Changing a nanobody against a Dyadobacter DUF2442 protein

A valine on a strand of the target, a DUF2442 domain-containing protein from Dyadobacter, lies at the heart of this site, with the starting nanobody gathered around it. Nothing here is measured: every structure and every effect on binding is a prediction.

Target sequence: MIDIADDLDRMILDSGLQIRHFGFARDLDLALFILTNKRVITRSLSSFPDLKKAEDYDLDQYRISEMGIHWPELDVDISLRGLLQEEKVLTK

Starting nanobody: DVQLVESGGGLVQPGGSLRLSCAASGRTFSTNTMGWFRQAPGKEREFVVAITWSGDTLDAVSLEGRFTISRDNAKNTVYLQINSLRPEDTAVYYCASLGLPSPGERFPPVISSYWGQGTLVTVSS

Numbering runs sequentially along each chain, not by an antibody scheme. That valine is the target's Val40, and the nanobody's CDR2 loop and adjoining framework pair backbone to backbone with its strand. Each variant is compared with the reference, the best design so far, which stays in place until bettered.

1. What comes of isoleucine in place of Leu100, valine in place of Pro101 and glycine in place of Val110, all in CDR3? The variant is a poorer predicted binder, with no reliable pose. Of the original residues only Val110 reaches the target, grazing its Phe24, so the contacts explain little.

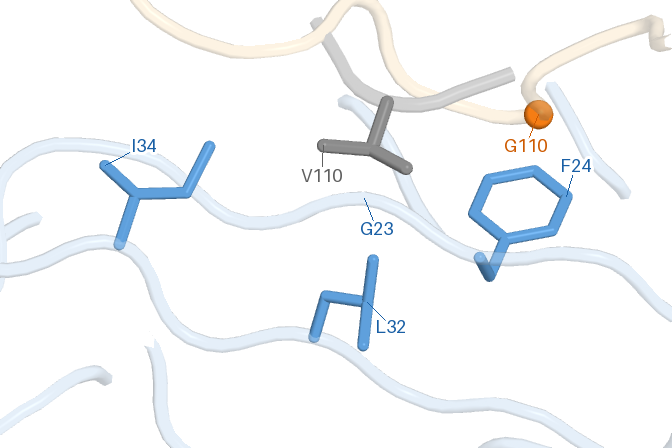
Glycine in place of Val110, overlaid near target Gly23, Phe24, Leu32 and Ile34, with the old side chain gray, the new orange and target residues blue. In every panel, a dashed line is a polar contact in that particular model; the discussion ignores those that don't recur across predictions.

2. How about aspartate in place of Leu58 and glutamate in place of Asp59 in CDR2, with valine in place of Phe107 in CDR3? Predicted binding is poorer, and the pose is uncertain. In the reference, Leu58 rests against the target's Ile34, Lys38 and Val40, while Asp59 makes backbone hydrogen bonds with Lys38 and Val40. A carboxylate probably suits Leu58's largely nonpolar seat badly.

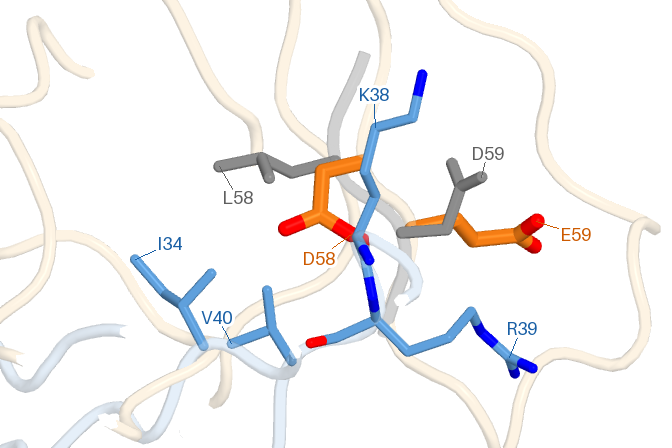
Aspartate in place of Leu58 and glutamate in place of Asp59, overlaid beside target Ile34, Lys38, Arg39 and Val40.

3. What follows from tyrosine in place of Asp59, with asparagine in place of Glu105 and serine in place of Pro108 in CDR3? This is about as good a predicted binder as the reference, which stays. Tyr59 keeps the backbone bonds and leans on the target's Arg39. The binder's Pro101 and Pro109 newly meet the target's His21 and Phe24, without net benefit.

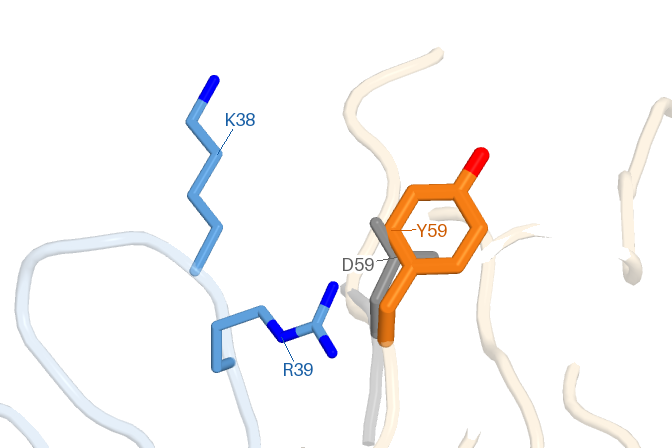
Tyrosine in place of Asp59, beside target Lys38 and Arg39.

4. What about histidine in place of Pro108 and methionine in place of Val110 in CDR3? The result is a poorer predicted binder that cannot be placed with confidence. Pro108 has no lasting contact to lose, and Val110 only brushes the target's Phe24. A change in loop shape is one possible cause.

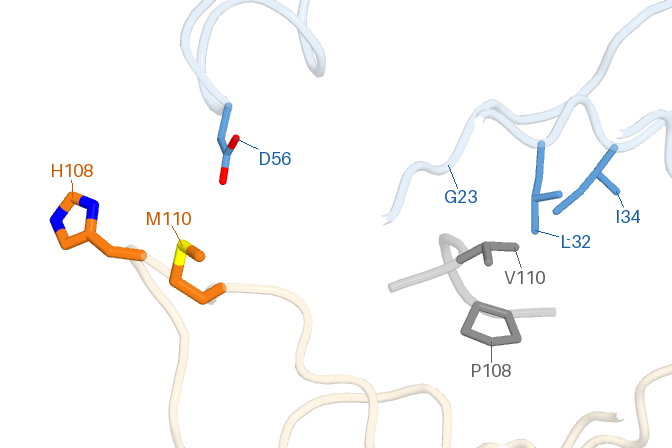
Methionine in place of Val110 and histidine in place of Pro108, overlaid near target Gly23, Leu32, Ile34 and Asp56.

5. What happens with isoleucine in place of Leu58, proline in place of Asp59 and, in CDR3, arginine in place of Ile111? They make a poorer predicted binder, without a dependable pose. Proline has no backbone NH to donate, so it may disrupt pairing with the target's Lys38 and Val40, though the other changes could contribute.

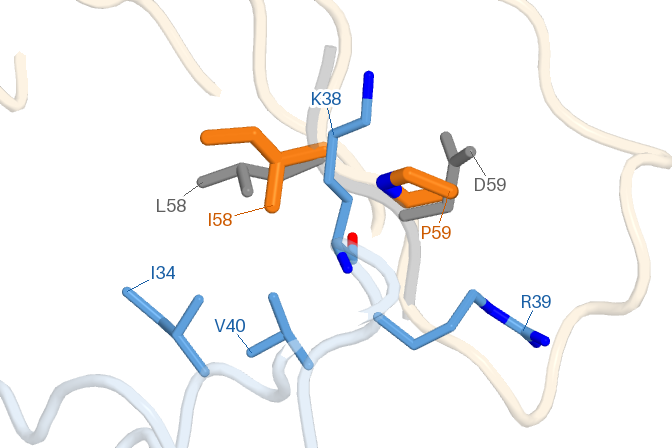
Isoleucine in place of Leu58 and proline in place of Asp59, overlaid beside target Ile34, Lys38, Arg39 and Val40.

6. How does CDR2 fare with glutamate in place of Leu58 and glutamine in place of Asp59? The variant is a poorer predicted binder, its placement unresolved. Glutamine can make the same backbone bonds as aspartate, so the likelier cause is an acid facing the target's Ile34 and Val40.

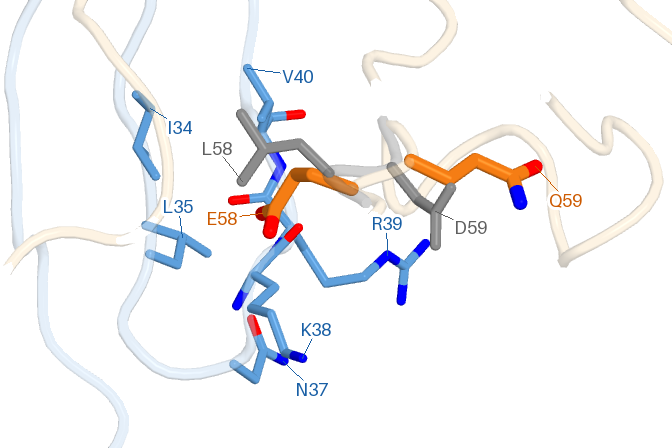
Glutamate in place of Leu58 and glutamine in place of Asp59, overlaid beside target Ile34, Leu35, Asn37, Lys38, Arg39 and Val40.

7. What comes of isoleucine in place of Pro101 and lysine in place of Ser112 in CDR3? This is a better predicted binder and becomes the reference. Ile101 lightly touches the target's Leu32 and Ile34, while Lys112 finds no steady partner. The binder's Pro103 now meets the target's Lys38, and Phe107 settles against its His21 and Phe22, although framework Phe47 leaves Leu32. The gain may come from a reseated loop.

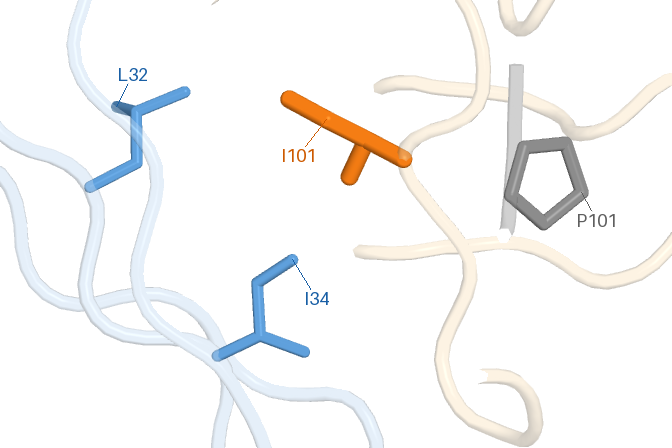
Isoleucine in place of Pro101, overlaid near target Leu32 and Ile34.

8. How about isoleucine in place of Leu100 and arginine in place of Ser102 in CDR3? The pair gives a far poorer predicted binder, with no trustworthy pose. In the reference, Leu100 holds no steady contact and Ser102 just skims the target's His21 and Ile34, which leaves the drop unexplained.

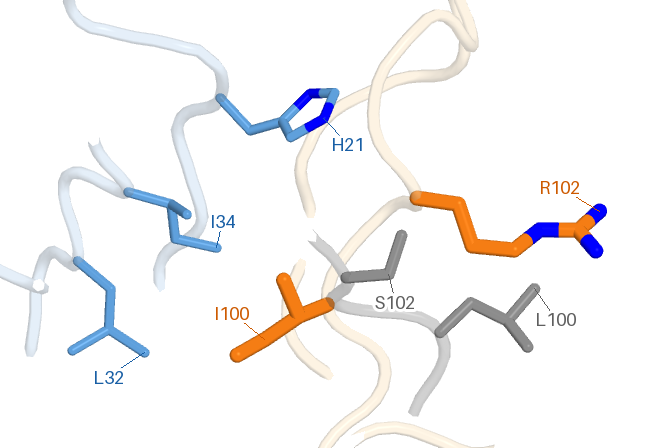
Arginine in place of Ser102 and isoleucine in place of Leu100, overlaid near target His21, Leu32 and Ile34.

9. What follows from histidine in place of Pro108 and asparagine in place of Ser113 in CDR3? Predicted binding is poorer, and the pose is in doubt. Ser113 hydrogen-bonds to the target's Asp27, an arrangement the larger asparagine may disturb. However, His108 also appears in variant 4 and could be responsible.

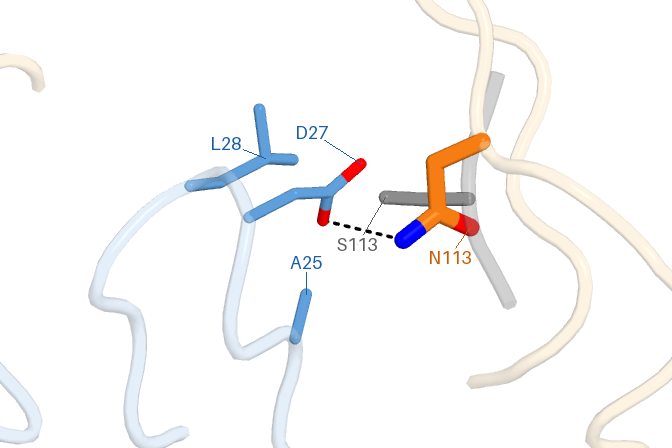
Asparagine in place of Ser113, beside target Ala25, Asp27 and Leu28.

10. What happens with leucine in place of Asp59, arginine in place of Ser102 and arginine in place of Phe107? The variant is a far better predicted binder, and all these changes carry forward. The pose shifts. Where Phe107 lay against the target's His21, Phe22 and Ile34, Arg107 lies along its Phe24 and Asp56 and forms a salt bridge with its Asp60. Arginine's long stem and charged tip plausibly suit this mixed aromatic and acidic patch. Leu59 keeps the backbone pairing and adds contact with the target's Arg39, while Arg102 has no steady partner. The binder's Leu100 gains the target's Gly23 and Phe24 as Pro109 lets go of Phe24 and Asp60. No single change can be given the credit.

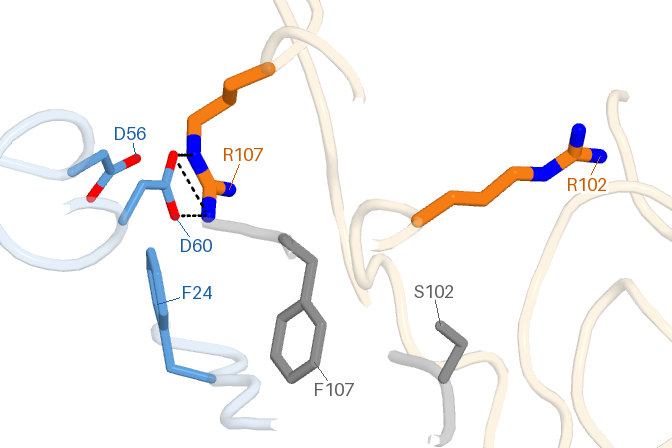
Arginine in place of both Phe107 and Ser102, overlaid near target Phe24, Asp56 and Asp60.

11. What about tyrosine in place of the binder's own Asp56 in CDR2, and phenylalanine in place of Tyr114 in CDR3? A far poorer predicted binder results, with no clear pose. Tyrosine cannot reproduce the aspartate's salt bridge with the target's Lys38. That probably matters more than the change at Tyr114, which only grazes the target's Leu28.

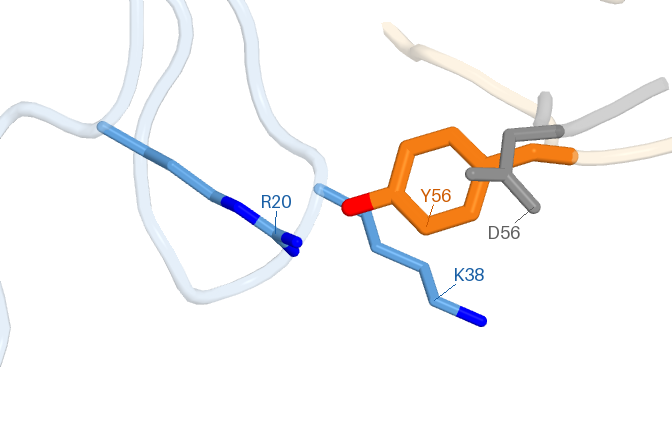
Tyrosine in place of the binder's Asp56, near target Arg20 and Lys38.

12. What comes of arginine in place of Leu59, with proline in place of Gly99 and leucine in place of Ile101 in CDR3? This is a poorer predicted binder. Arg59 keeps the backbone bonds but loses contact with the target's Arg39, perhaps through like-charge repulsion. Positions 99 and 101 touch the target only faintly, before and after.

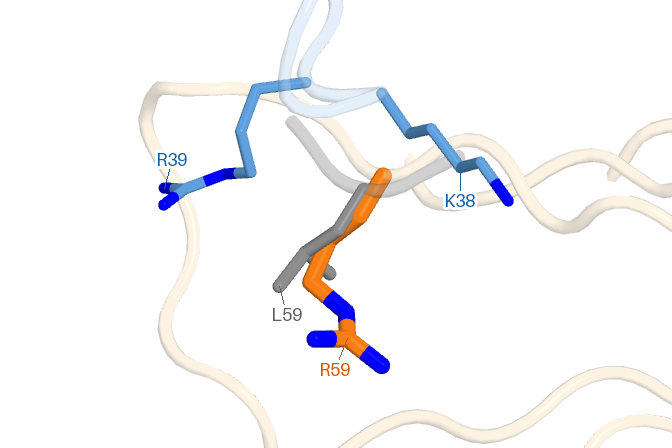
Arginine in place of Leu59, beside target Lys38 and Arg39.

13. How about serine in place of Phe29 in CDR1 and glutamate in place of the binder's Asp56? They yield a better predicted binder, which takes over as the reference. The longer acid trades the salt bridge with the target's Lys38 for one with its Arg20, while still resting against Lys38. That extra reach is the likely benefit, since position 29 makes no steady contact in either form.

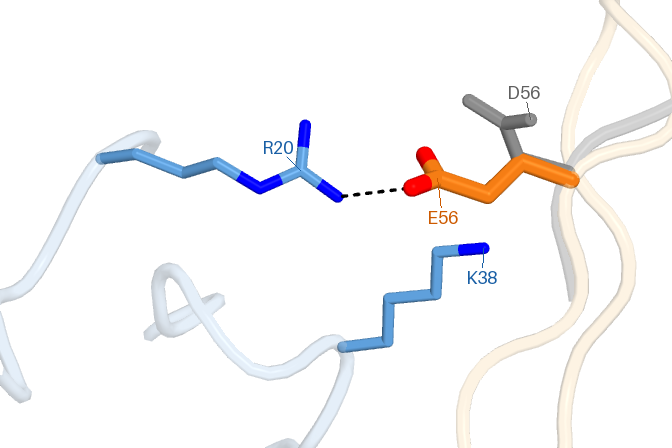
Glutamate in place of the binder's Asp56, near target Arg20 and Lys38.

14. What follows from isoleucine in place of Thr28 in CDR1 and isoleucine in place of Leu100? Predicted binding is essentially unchanged, so the reference stays. The binder's position 28 remains out of contact. Ile100 keeps the target's Gly23 and exchanges Phe24 for Leu32, apparently an even trade between nonpolar partners in this pose.

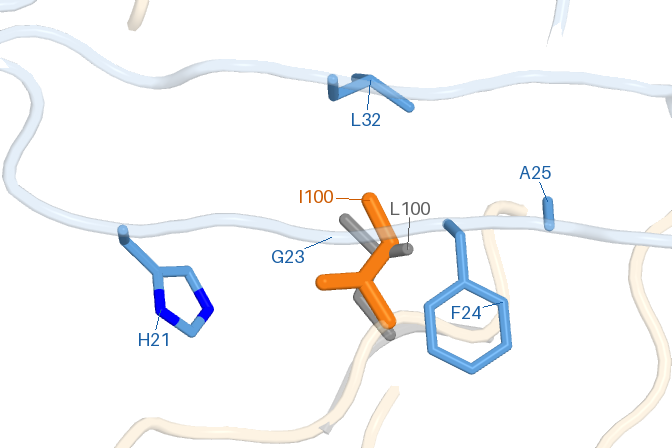
Isoleucine in place of Leu100, among target His21, Gly23, Phe24, Ala25 and Leu32.

15. What happens with glutamate in place of Leu100 and threonine in place of Ser113? The variant is a far poorer predicted binder. Glu100 leaves the target's Gly23 and Phe24, a surface that probably offers a charge little. Thr113 merely brushes the target's Ala25, whereas serine has a backbone hydrogen bond to Asp27 and contact with Leu28. The pose moves, and Arg107 loses the target's Phe24 and Asp56.

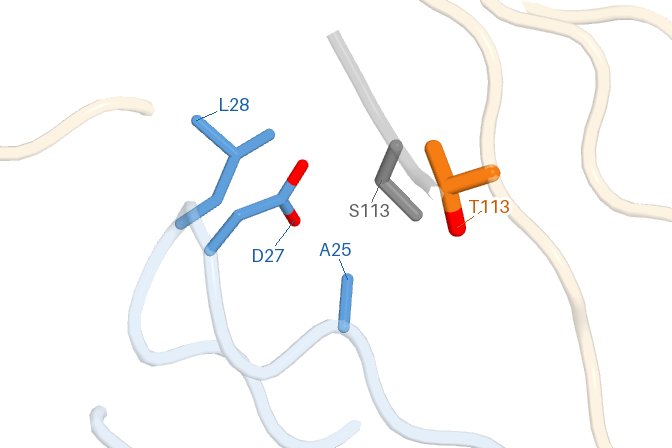
Threonine in place of Ser113, beside target Ala25, Asp27 and Leu28.

16. What about glutamine in place of Arg107 and glycine in place of Ser113? Together they make a far poorer predicted binder. Uncharged Gln107 gives up the salt bridge with the target's Asp60 and turns to its His21 and Tyr62. Gly113 keeps only a faint touch on the target's Asp27 and Leu28. In the altered pose Leu100 also loses its partners, so several losses probably combine.

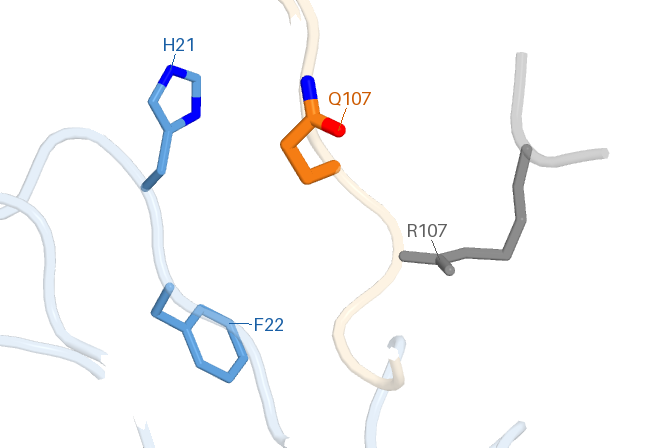
Glutamine in place of Arg107, overlaid near target His21 and Phe22.

17. What comes of phenylalanine in place of Leu58, serine in place of Ile101 and leucine in place of Ser113? The outcome is a far poorer predicted binder. Phe58 keeps the target's Ile34 and Lys38 but loses Val40, suggesting a ring fits less well than leucine. Leu113 retains the target's Leu28 without the bond to Asp27, and position 101 stays peripheral. The binder shifts, taking Leu100 off the target's Gly23 and Phe24.

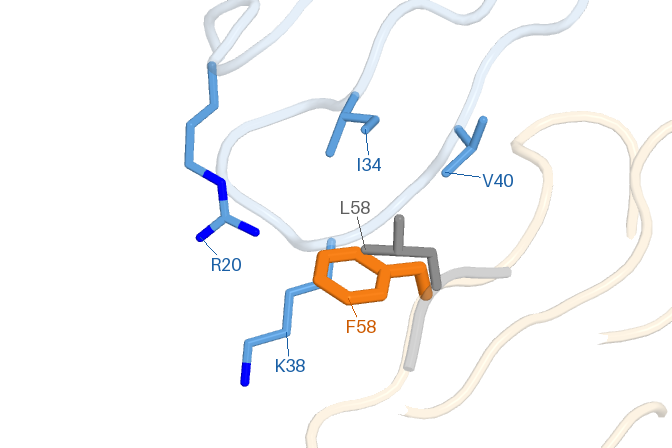
Phenylalanine in place of Leu58, near target Arg20, Ile34, Lys38 and Val40.

The best design overall is variant 13, a far better predicted binder than the start, with a confidently modelled interface. It carries Ser29, Glu56, Leu59, Ile101, Arg102, Arg107 and Lys112.

Final nanobody: DVQLVESGGGLVQPGGSLRLSCAASGRTSSTNTMGWFRQAPGKEREFVVAITWSGETLLAVSLEGRFTISRDNAKNTVYLQINSLRPEDTAVYYCASLGLIRPGERRPPVIKSYWGQGTLVTVSS

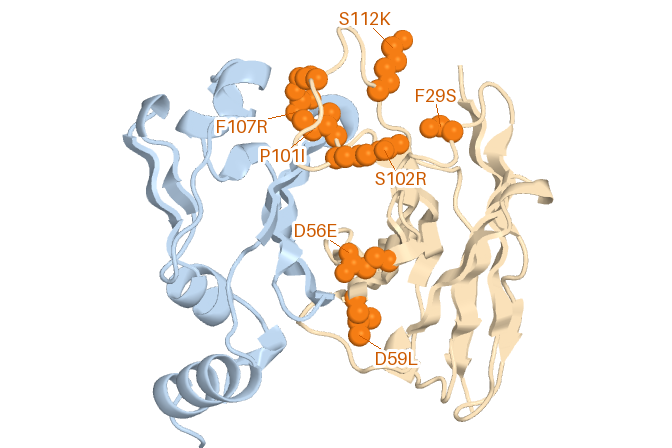
The whole final complex, with the target pale blue, the binder pale orange and side chains that differ from the start as orange spheres.

What does this target want from a binder? Along its Lys38 to Val40 strand, the predictions favor backbone pairing through binder positions 59 and 61, leucine at 58, and an uncharged side chain such as leucine at 59 against the target's Arg39. An acid at binder position 56, preferably glutamate, complements the target's Arg20 and Lys38. In CDR3 they favor leucine or isoleucine at 100 beside the target's Gly23, arginine at 107 spanning its Phe24 and Asp60, and serine at 113 beside its Asp27 and Leu28. The binder's Phe37, Phe47 and Trp115, never varied, cover the target's Leu28, Leu30, Val40 and Thr42.

The predictions disfavor acids at binder positions 58 and 100, proline or arginine at 59, losing the charge at 56 or 107, and replacing Ser113. Every variant combines changes, so each preference remains an inference.